# Designing a nanobody against a DUF4431 protein

The target is a DUF4431 domain-containing protein from a Deltaproteobacteria bacterium: MKTLLALLALLTILPSAGHGQQQGWFHYDPSVSRIQGNLIQVTKYGKPTYGSEPETDEKVEVPILVLPTPIRVRTNPERRDALEPMTNVSFVQLIFPDDPAGNLKKYLDQTIVVSGTLALGRRGGHFTDVVMTVKVVNPTGKPL

The starting nanobody, numbered sequentially along its chain: EVQLVESGGGLVQAGGSLRLSCVASGIDLRGRSLAWYRQPPGNERDWVATISPKIPFYADSVKGRFTVSRDNAKNTLYLQMNSLEPEDTATYYCWDFHAEIWGQGTLVTVSS

Predicted structure:
């Protein structure tokens, strides 16, 4: 009982997971990562050519998290597949599979905390080197 | 054709100030998000600051010393750099998130 309560008290006093992870490596999917930054929205060209013929492409609004301190991301060392590590990540596109644009407008130009899974941005529709499939959004600016 | 042209770099003593400019042509900067990056000698390009249509964001390493701004009438992005340190020595680039283009860069050297 006392050791469990002491551990919980230590967790409440410790810096946020984002600060600790900023000193070390974040890991790609399936690890769940918690990152904090400022939300912007950028217009990009989407299907079918993703900018090669912009007059025929759809315009998409891309939410991007701007990280005040860059993060480093690699394959979880317990996994055997090796993905390219990224060492200077200041921008992370946020992907919302179920609601691509809806609920973020109120957070534009604000600091938010997001939790989700990180991946290499290697597909059409990925506009940053590292992307996050978002699970949870928390509106906070503390302690920036 | 789209171009970004940086200027205002030079040699300055530690504690000094410089103002960088990035003039755009072929695009209208109004309504765009833009960034400053820097590349120290022998190192990778680091993010410095971003400006959305009116709201700036800064890397923690420059917060409180650098100010990004824009003048839409001149189609120009600015970086005011104060309290310069030798670690700020780098080639500074502007970047447009929308067109994904870089300028040629402008060198800043901060001497101790």
């Amino acid at each position: 009982m006392k050791t469990l309560l002491a551990l919980l008290a230590l967790l409440t006093i410790l810096p946020s997971a984002g600060h600790g992870q900023q000193q070390g490596w974040f890991h790609y999917d399936p690890s769940v990562s918690r990152i904090q930054g400022n939300l912007i929205q950028v217009t990009k060209y989407g299907k079918p050519t993703y900018g090669s013929e912009p007059e025929t492409d759809e315009k998409v609004e891309v939410p991007i998290l701007v990280l005040p301190t860059p993060i480093r991301v690699r394959t979880n060392p317990e996994r055997r597949d090796a993905l390219e590590p990224m060492t200077n990540v200041s921008f992370v596109q946020l992907i919302f599979p179920d609601d691509p644009a809806g609920n973020l407008k109120k957070y534009l130009d604000q600091t938010i905390v997001v939790s989700g899974t990180l991946a290499l941005g290697r597909r059409g529709g990925h506009f940053t080197d590292v992307v996050m499939t978002v699970k949870v959004v928390n509106p906070t600016g503390k302690p920036l | 054709e789209v171009q970004l042209v940086e200027s205002g770099g030079g040699l300055v003593q530690a504690g000094g100030s410089l103002r960088l400019s990035c003039v755009a042509s072929g695009i209208d900067l109004r309504g765009r998000s833009l960034a400053w990056y820097r590349q120290p000698p022998g190192n990778e390009r680091d993010w410095v600051a971003t400006i959305s249509p009116k709201i700036p964001f800064y890397a923690d390493s420059v917060k409180g010393r650098f100010t990004v701004s824009r003048d839409n009438a001149k189609n120009t992005l600015y970086l005011q750099m104060n309290s310069l340190e030798p670690e700020d020595t780098a080639t500074y680039y502007c970047w447009d998130f929308h067109a994904e283009i870089w300028g040629q860069g402008t060198l800043v050297t901060v001497s101790s």

All structures and binding outcomes here are computed predictions, not measurements.

## CDR2, CDR3 and the target's strands

Trial 1 makes the binder substitutions A59→S and F97→W. A59, in CDR2, grazes target P68. F97, in CDR3, rests on target I40, V42 and F91, and its backbone hydrogen-bonds to target K44. In a word, the prediction is worse, and by a wide margin. The variant cannot be placed reliably on the target, so there are no contacts to interpret, and neither substitution can be blamed alone. The starting design remains the current lead.

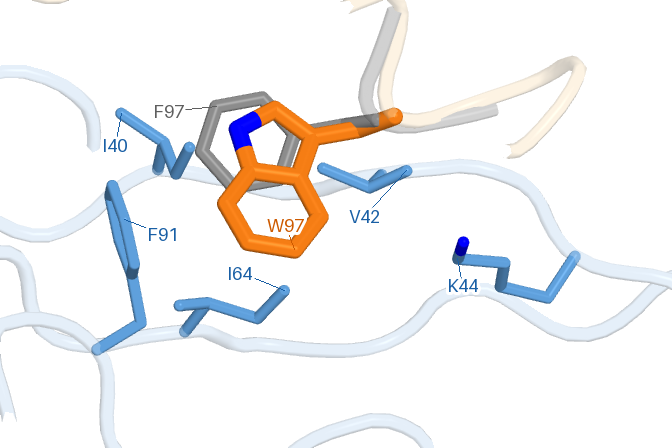
F97→W overlaid on the earlier pose, with the old side chain gray, the new one orange, and target residues including I40, V42 and F91 blue. The close-ups each come from a single predicted structure, whose polar contacts are dashed; the description keeps to bonds found in a majority of the models.

Trial 2 pairs F57→L with F97→H. Binder F57 lies against target N38, I40 and D109, while F97 covers the hydrophobic patch just described. In terms of predicted binding, the pair is a large step backward from the current lead. Again no dependable pose emerges. A polar histidine may suit that patch poorly, but its effect is not isolated.

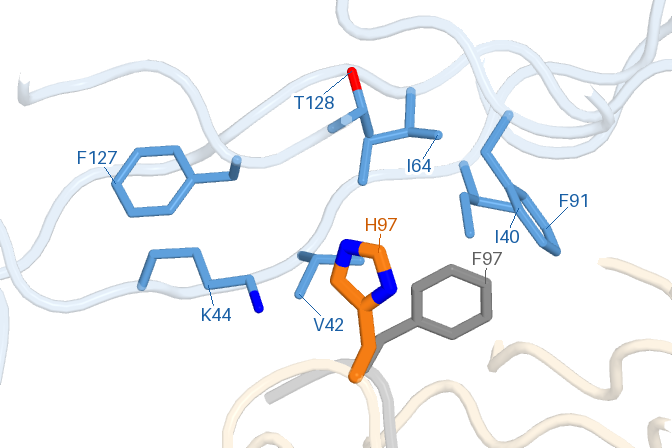
F97→H overlaid on the earlier pose, near target I40, V42, K44 and F91.

Trial 3 tries I55→H and H98→N. Binder I55 touches target D109, while H98 contacts target V42 and T43 and hydrogen-bonds to the T43 backbone. Basically, the pair pushes predicted binding upward, and both substitutions join the current lead. H55 still touches D109, and N98 keeps the hydrogen bond while giving up the packing. Histidine is plausibly a better neighbor for an acidic group than isoleucine, though either substitution could supply the gain.

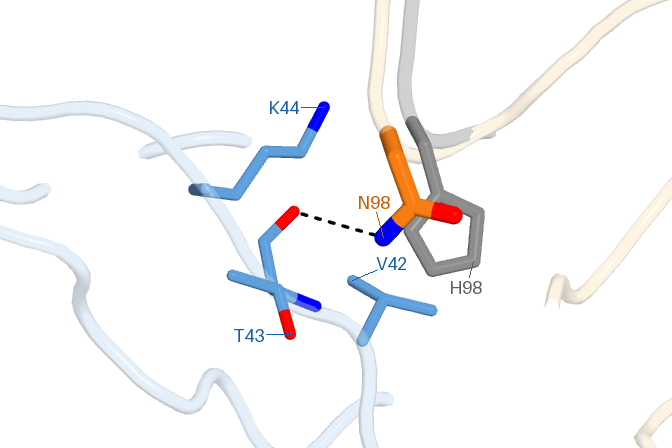
H98→N beside target V42, T43 and K44.

## CDR2 and the surface around target I40

Trial 4 makes one substitution, T50→L, where the binder's threonine only brushes target I40 and F91. With this change, binding is expected to be greatly improved, and L50 is carried forward. The leucine sits firmly against both residues, probably because its longer, nonpolar side chain fills space that threonine leaves open. Elsewhere, binder E44 gains a hydrogen bond to target T87. The gain comes despite the loss of contacts from binder W47, S52 and F97 to target P68, D109 and I40, respectively.

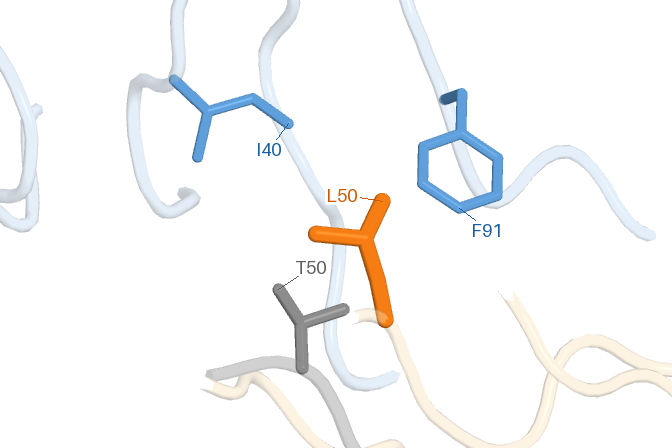
T50→L facing target I40 and F91.

Trial 5 combines G31→I with F57→I. Binder G31, in CDR1, has no lasting target contact, and F57 now leans on target N38 and I40. The bottom line is that predicted binding is about unchanged, so neither is kept. I31 reaches target Y45 and P54, and I57 trades target I40 for V66. Target D109 gains a salt bridge from binder K54 and a hydrogen bond from H55, while binder R32 shifts its hydrogen bond from the backbone of target G51 to that of Y50. New contacts do not necessarily add up to a better design.

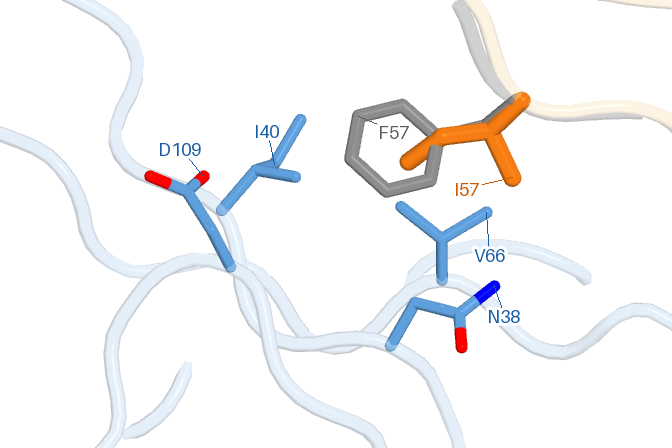
F57→I among target N38, I40, V66 and D109.

Trial 6 tests L50→P, replacing the leucine seated on target I40 and F91. Summed up briefly, the predicted result is far worse, and L50 stays. The modelling finds no convincing bound arrangement. Proline lacks both leucine's reach and a backbone NH, so it may vacate the patch and distort the binder's strand as well.

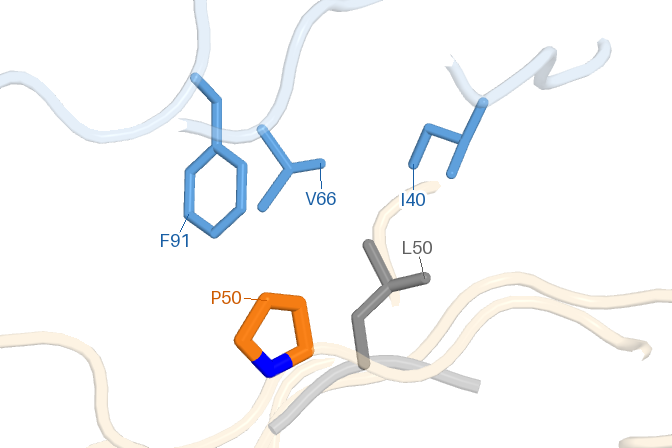
L50→P near target I40, V66 and F91.

## CDR1, target V42 and the loop at G51

Trial 7 introduces R32→S and S33→W. Binder R32 hydrogen-bonds to the backbone of target G51, and S33 touches target V42. For modelled binding, this is a step back from the current lead. S32 makes no persistent contact. W33 reaches target I40 as well as V42, but binder L50 loses its hold on target I40 and F91, and binder N98 no longer rests against target Y45. The bulky indole may crowd the leucine off its patch, and the missing arginine may also matter.

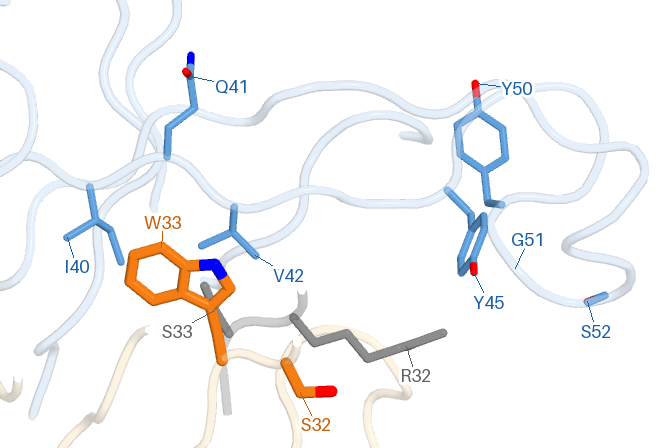
R32→S and S33→W with target I40, V42, Y45 and G51.

Trial 8 makes R32→F and L50→F, changing the arginine bonded to target G51 and the leucine on target I40 and F91. Essentially, the pair drives predicted binding sharply downward. F32 lies against target Y45 but cannot make the hydrogen bond. F50 retains the leucine's partners, and binder W47 regains target P68. A rigid ring may fit position 50 less well than leucine, although the two substitutions cannot be separated here.

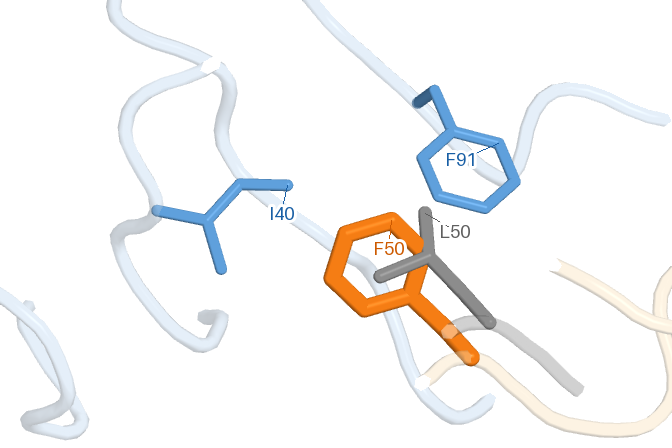
L50→F against target I40 and F91.

Trial 9 tests R32→Y alone, again replacing the hydrogen-bond donor to target G51. If this substitution were made, the models predict that binding would be compromised. Y32 settles against target Y45, as phenylalanine does. This isolated change suggests that an aromatic contact does not repay the loss of arginine's long, flexible reach to the loop backbone. The current lead keeps R32.

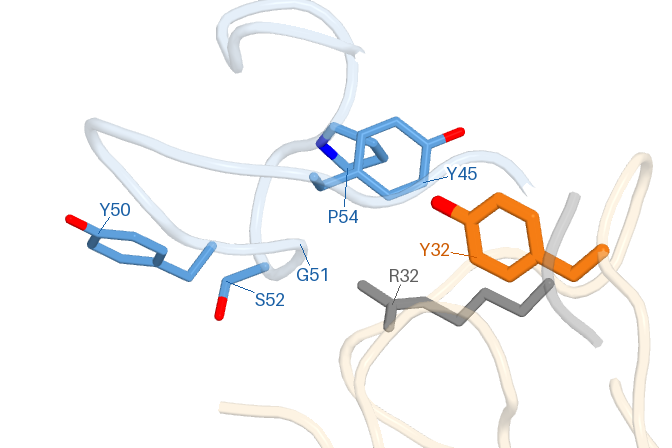
R32→Y near target Y45, Y50 and G51.

Trial 10 pairs D28→W with S33→P. Binder D28 has no regular partner on the target, while S33 meets target V42. The bottom line is poorer predicted binding, and both are dropped. W28 finds no partner either, and P33 still meets V42, so the contacts do not explain the result. An altered CDR1 shape is one possibility.

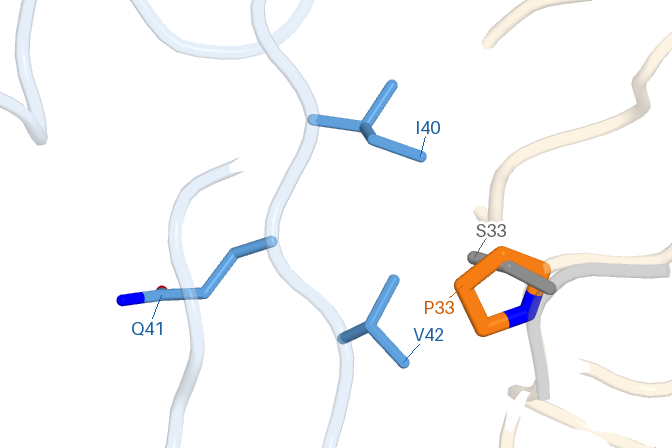
S33→P beside target I40, Q41 and V42, with the old binder overlaid on the new pose.

## CDR3 and target K44

Trial 11 makes F97→W on its own. In the current lead, F97 contacts target V42 and F91. In a word, the prediction is neutral, and F97 stays. W97 keeps those partners, extends to target I64 and T128, and makes a backbone hydrogen bond to target K44, while binder K54 comes against target D109. The site appears to accept either large aromatic residue. That casts suspicion on A59→S in trial 1, although the surrounding binder has changed since then.

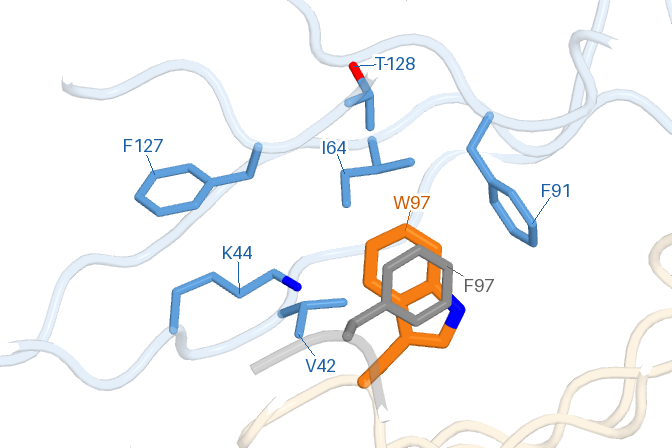
F97→W among target V42, K44, I64, F91 and T128.

Trial 12 combines L50→F with E100→R. Binder L50 covers target I40 and F91, and E100 forms a salt bridge with target K44. In terms of computed binding, the pair falls far behind the current lead. F50 again retains the leucine's partners, and binder W47 again picks up target P68. R100 loses the salt bridge and only skims target H126 and F127. Reversing the charge near a lysine is a likely cost, but L50→F also features in the large loss of trial 8, so both may contribute.

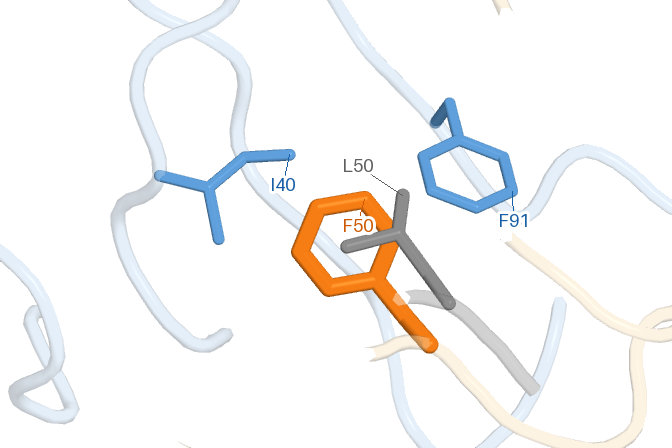
L50→F beside target I40 and F91.

## The edge of CDR1

Trial 13 tries G26→Y, where the binder's glycine makes only glancing contact with target S52. Basically, this moves predicted binding nowhere, and it is not kept. Y26 is just as loosely engaged with that serine, which suggests that the added ring finds little surface to bury.

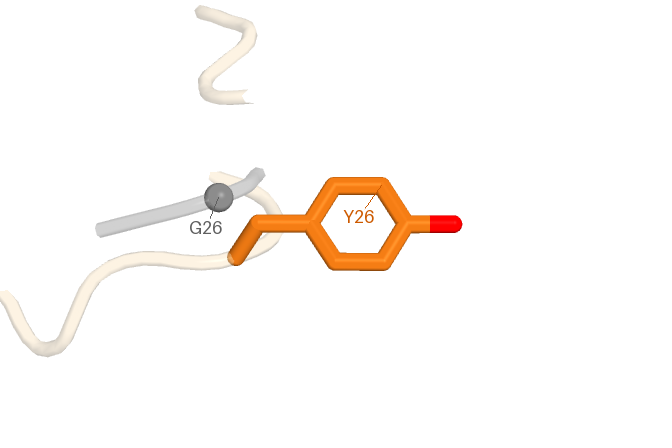
G26→Y, with no target residue close enough to be drawn.

## CDR2 near target N38 and V66

Trial 14 makes P56→T and F57→L. Binder P56 has no consistent target contact, and F57 rests on target N38 and I40. With these substitutions, binding is expected to improve, and both enter the current lead. T56 remains unengaged, while L57 contacts target N38 and V66. Binder K54 forms a salt bridge with target D109, and binder H55 hydrogen-bonds to that aspartate and reaches target I40.

A smaller residue at position 57 may let the loop settle closer to D109. However, trial 5 produces similar contacts without a gain, so leucine's shape, the removal of proline or the absence of G31→I could make the difference. That leucine is tolerated here also points toward F97→H as the problem in trial 2, albeit in a different background.

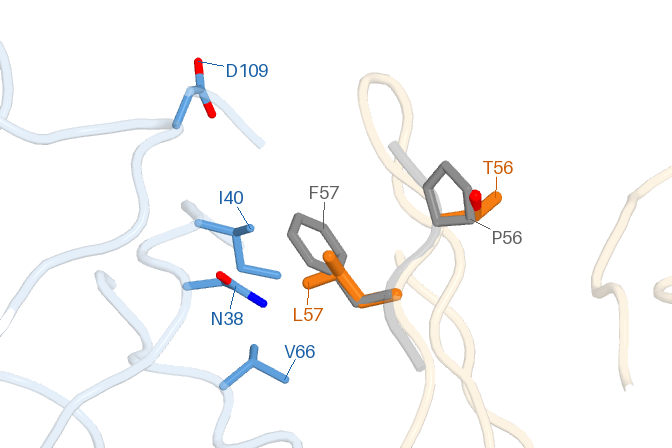
P56→T and F57→L with target N38, I40, V66 and D109.

Trial 15 tests L57→V and Y58→D. Binder L57 spans target N38 and V66, and Y58 lightly touches target P68. The bottom line is much poorer predicted binding, so neither is kept. V57 reaches only N38, and D58 remains marginal at P68. Binder R32 and S33 lose target G51 and V42, although binder W47 gains target P68 and N98 hydrogen-bonds to the backbone of target T43. Valine may be too short, or losing the tyrosine may unsettle CDR2 and tilt the binder.

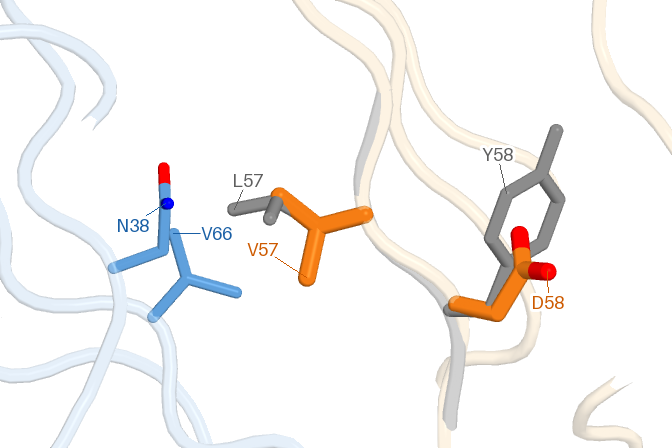
L57→V and Y58→D near target N38 and V66, with the old binder overlaid on the new pose.

## The whole interface

The best design is that of trial 14, which carries T50→L, I55→H, P56→T, F57→L and H98→N. It is predicted to bind far better than the start, and its interface is modelled with confidence.

Its sequence: EVQLVESGGGLVQAGGSLRLSCVASGIDLRGRSLAWYRQPPGNERDWVALISPKHTLYADSVKGRFTVSRDNAKNTLYLQMNSLEPEDTATYYCWDFNAEIWGQGTLVTVSS

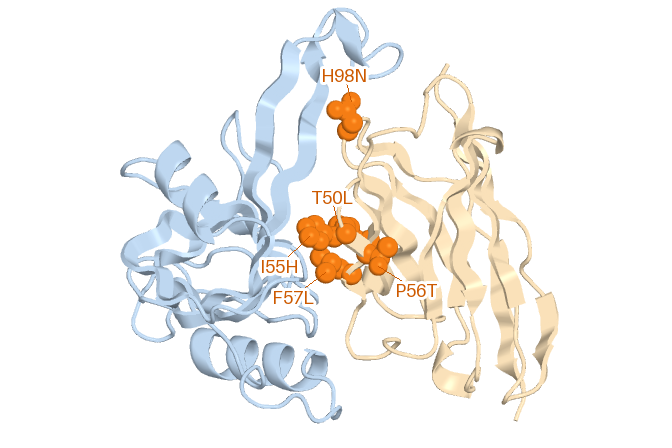
The final complex, with the target pale blue, the binder pale orange, and side chains that differ from the start as orange spheres.

The predictions favor well-fitted hydrophobic side chains over target I40, V42, V66 and F91. The clearest case is leucine at binder position 50. It is supported by phenylalanine or tryptophan at 97, a small serine at 33, and leucine at 57, which is favored together with T56.

Around this patch, they favor complementary polar groups. Binder R32 bonds to the backbone of target G51, binder K54 and H55 engage target D109, and binder E100 pairs with target K44. In the final model, binder N98 hydrogen-bonds to target K44 and the backbones of Y45 and Y50. The framework also takes part, though no trial varies it: binder W47 covers target V66, S90 and F91, while binder E44, D46 and D60 hydrogen-bond to target T87, N88 and the P68–T69 segment, respectively.

The predictions argue against proline at binder position 50 and against replacing R32. With less certainty, because they are tested only in pairs, they also disfavor phenylalanine at 50, tryptophan or proline at 33, serine at 59, histidine at 97, arginine at 100, and valine at 57 alongside aspartate at 58. Adding bulk at the peripheral positions 26, 28 and 31 brings no predicted benefit in the variants tried.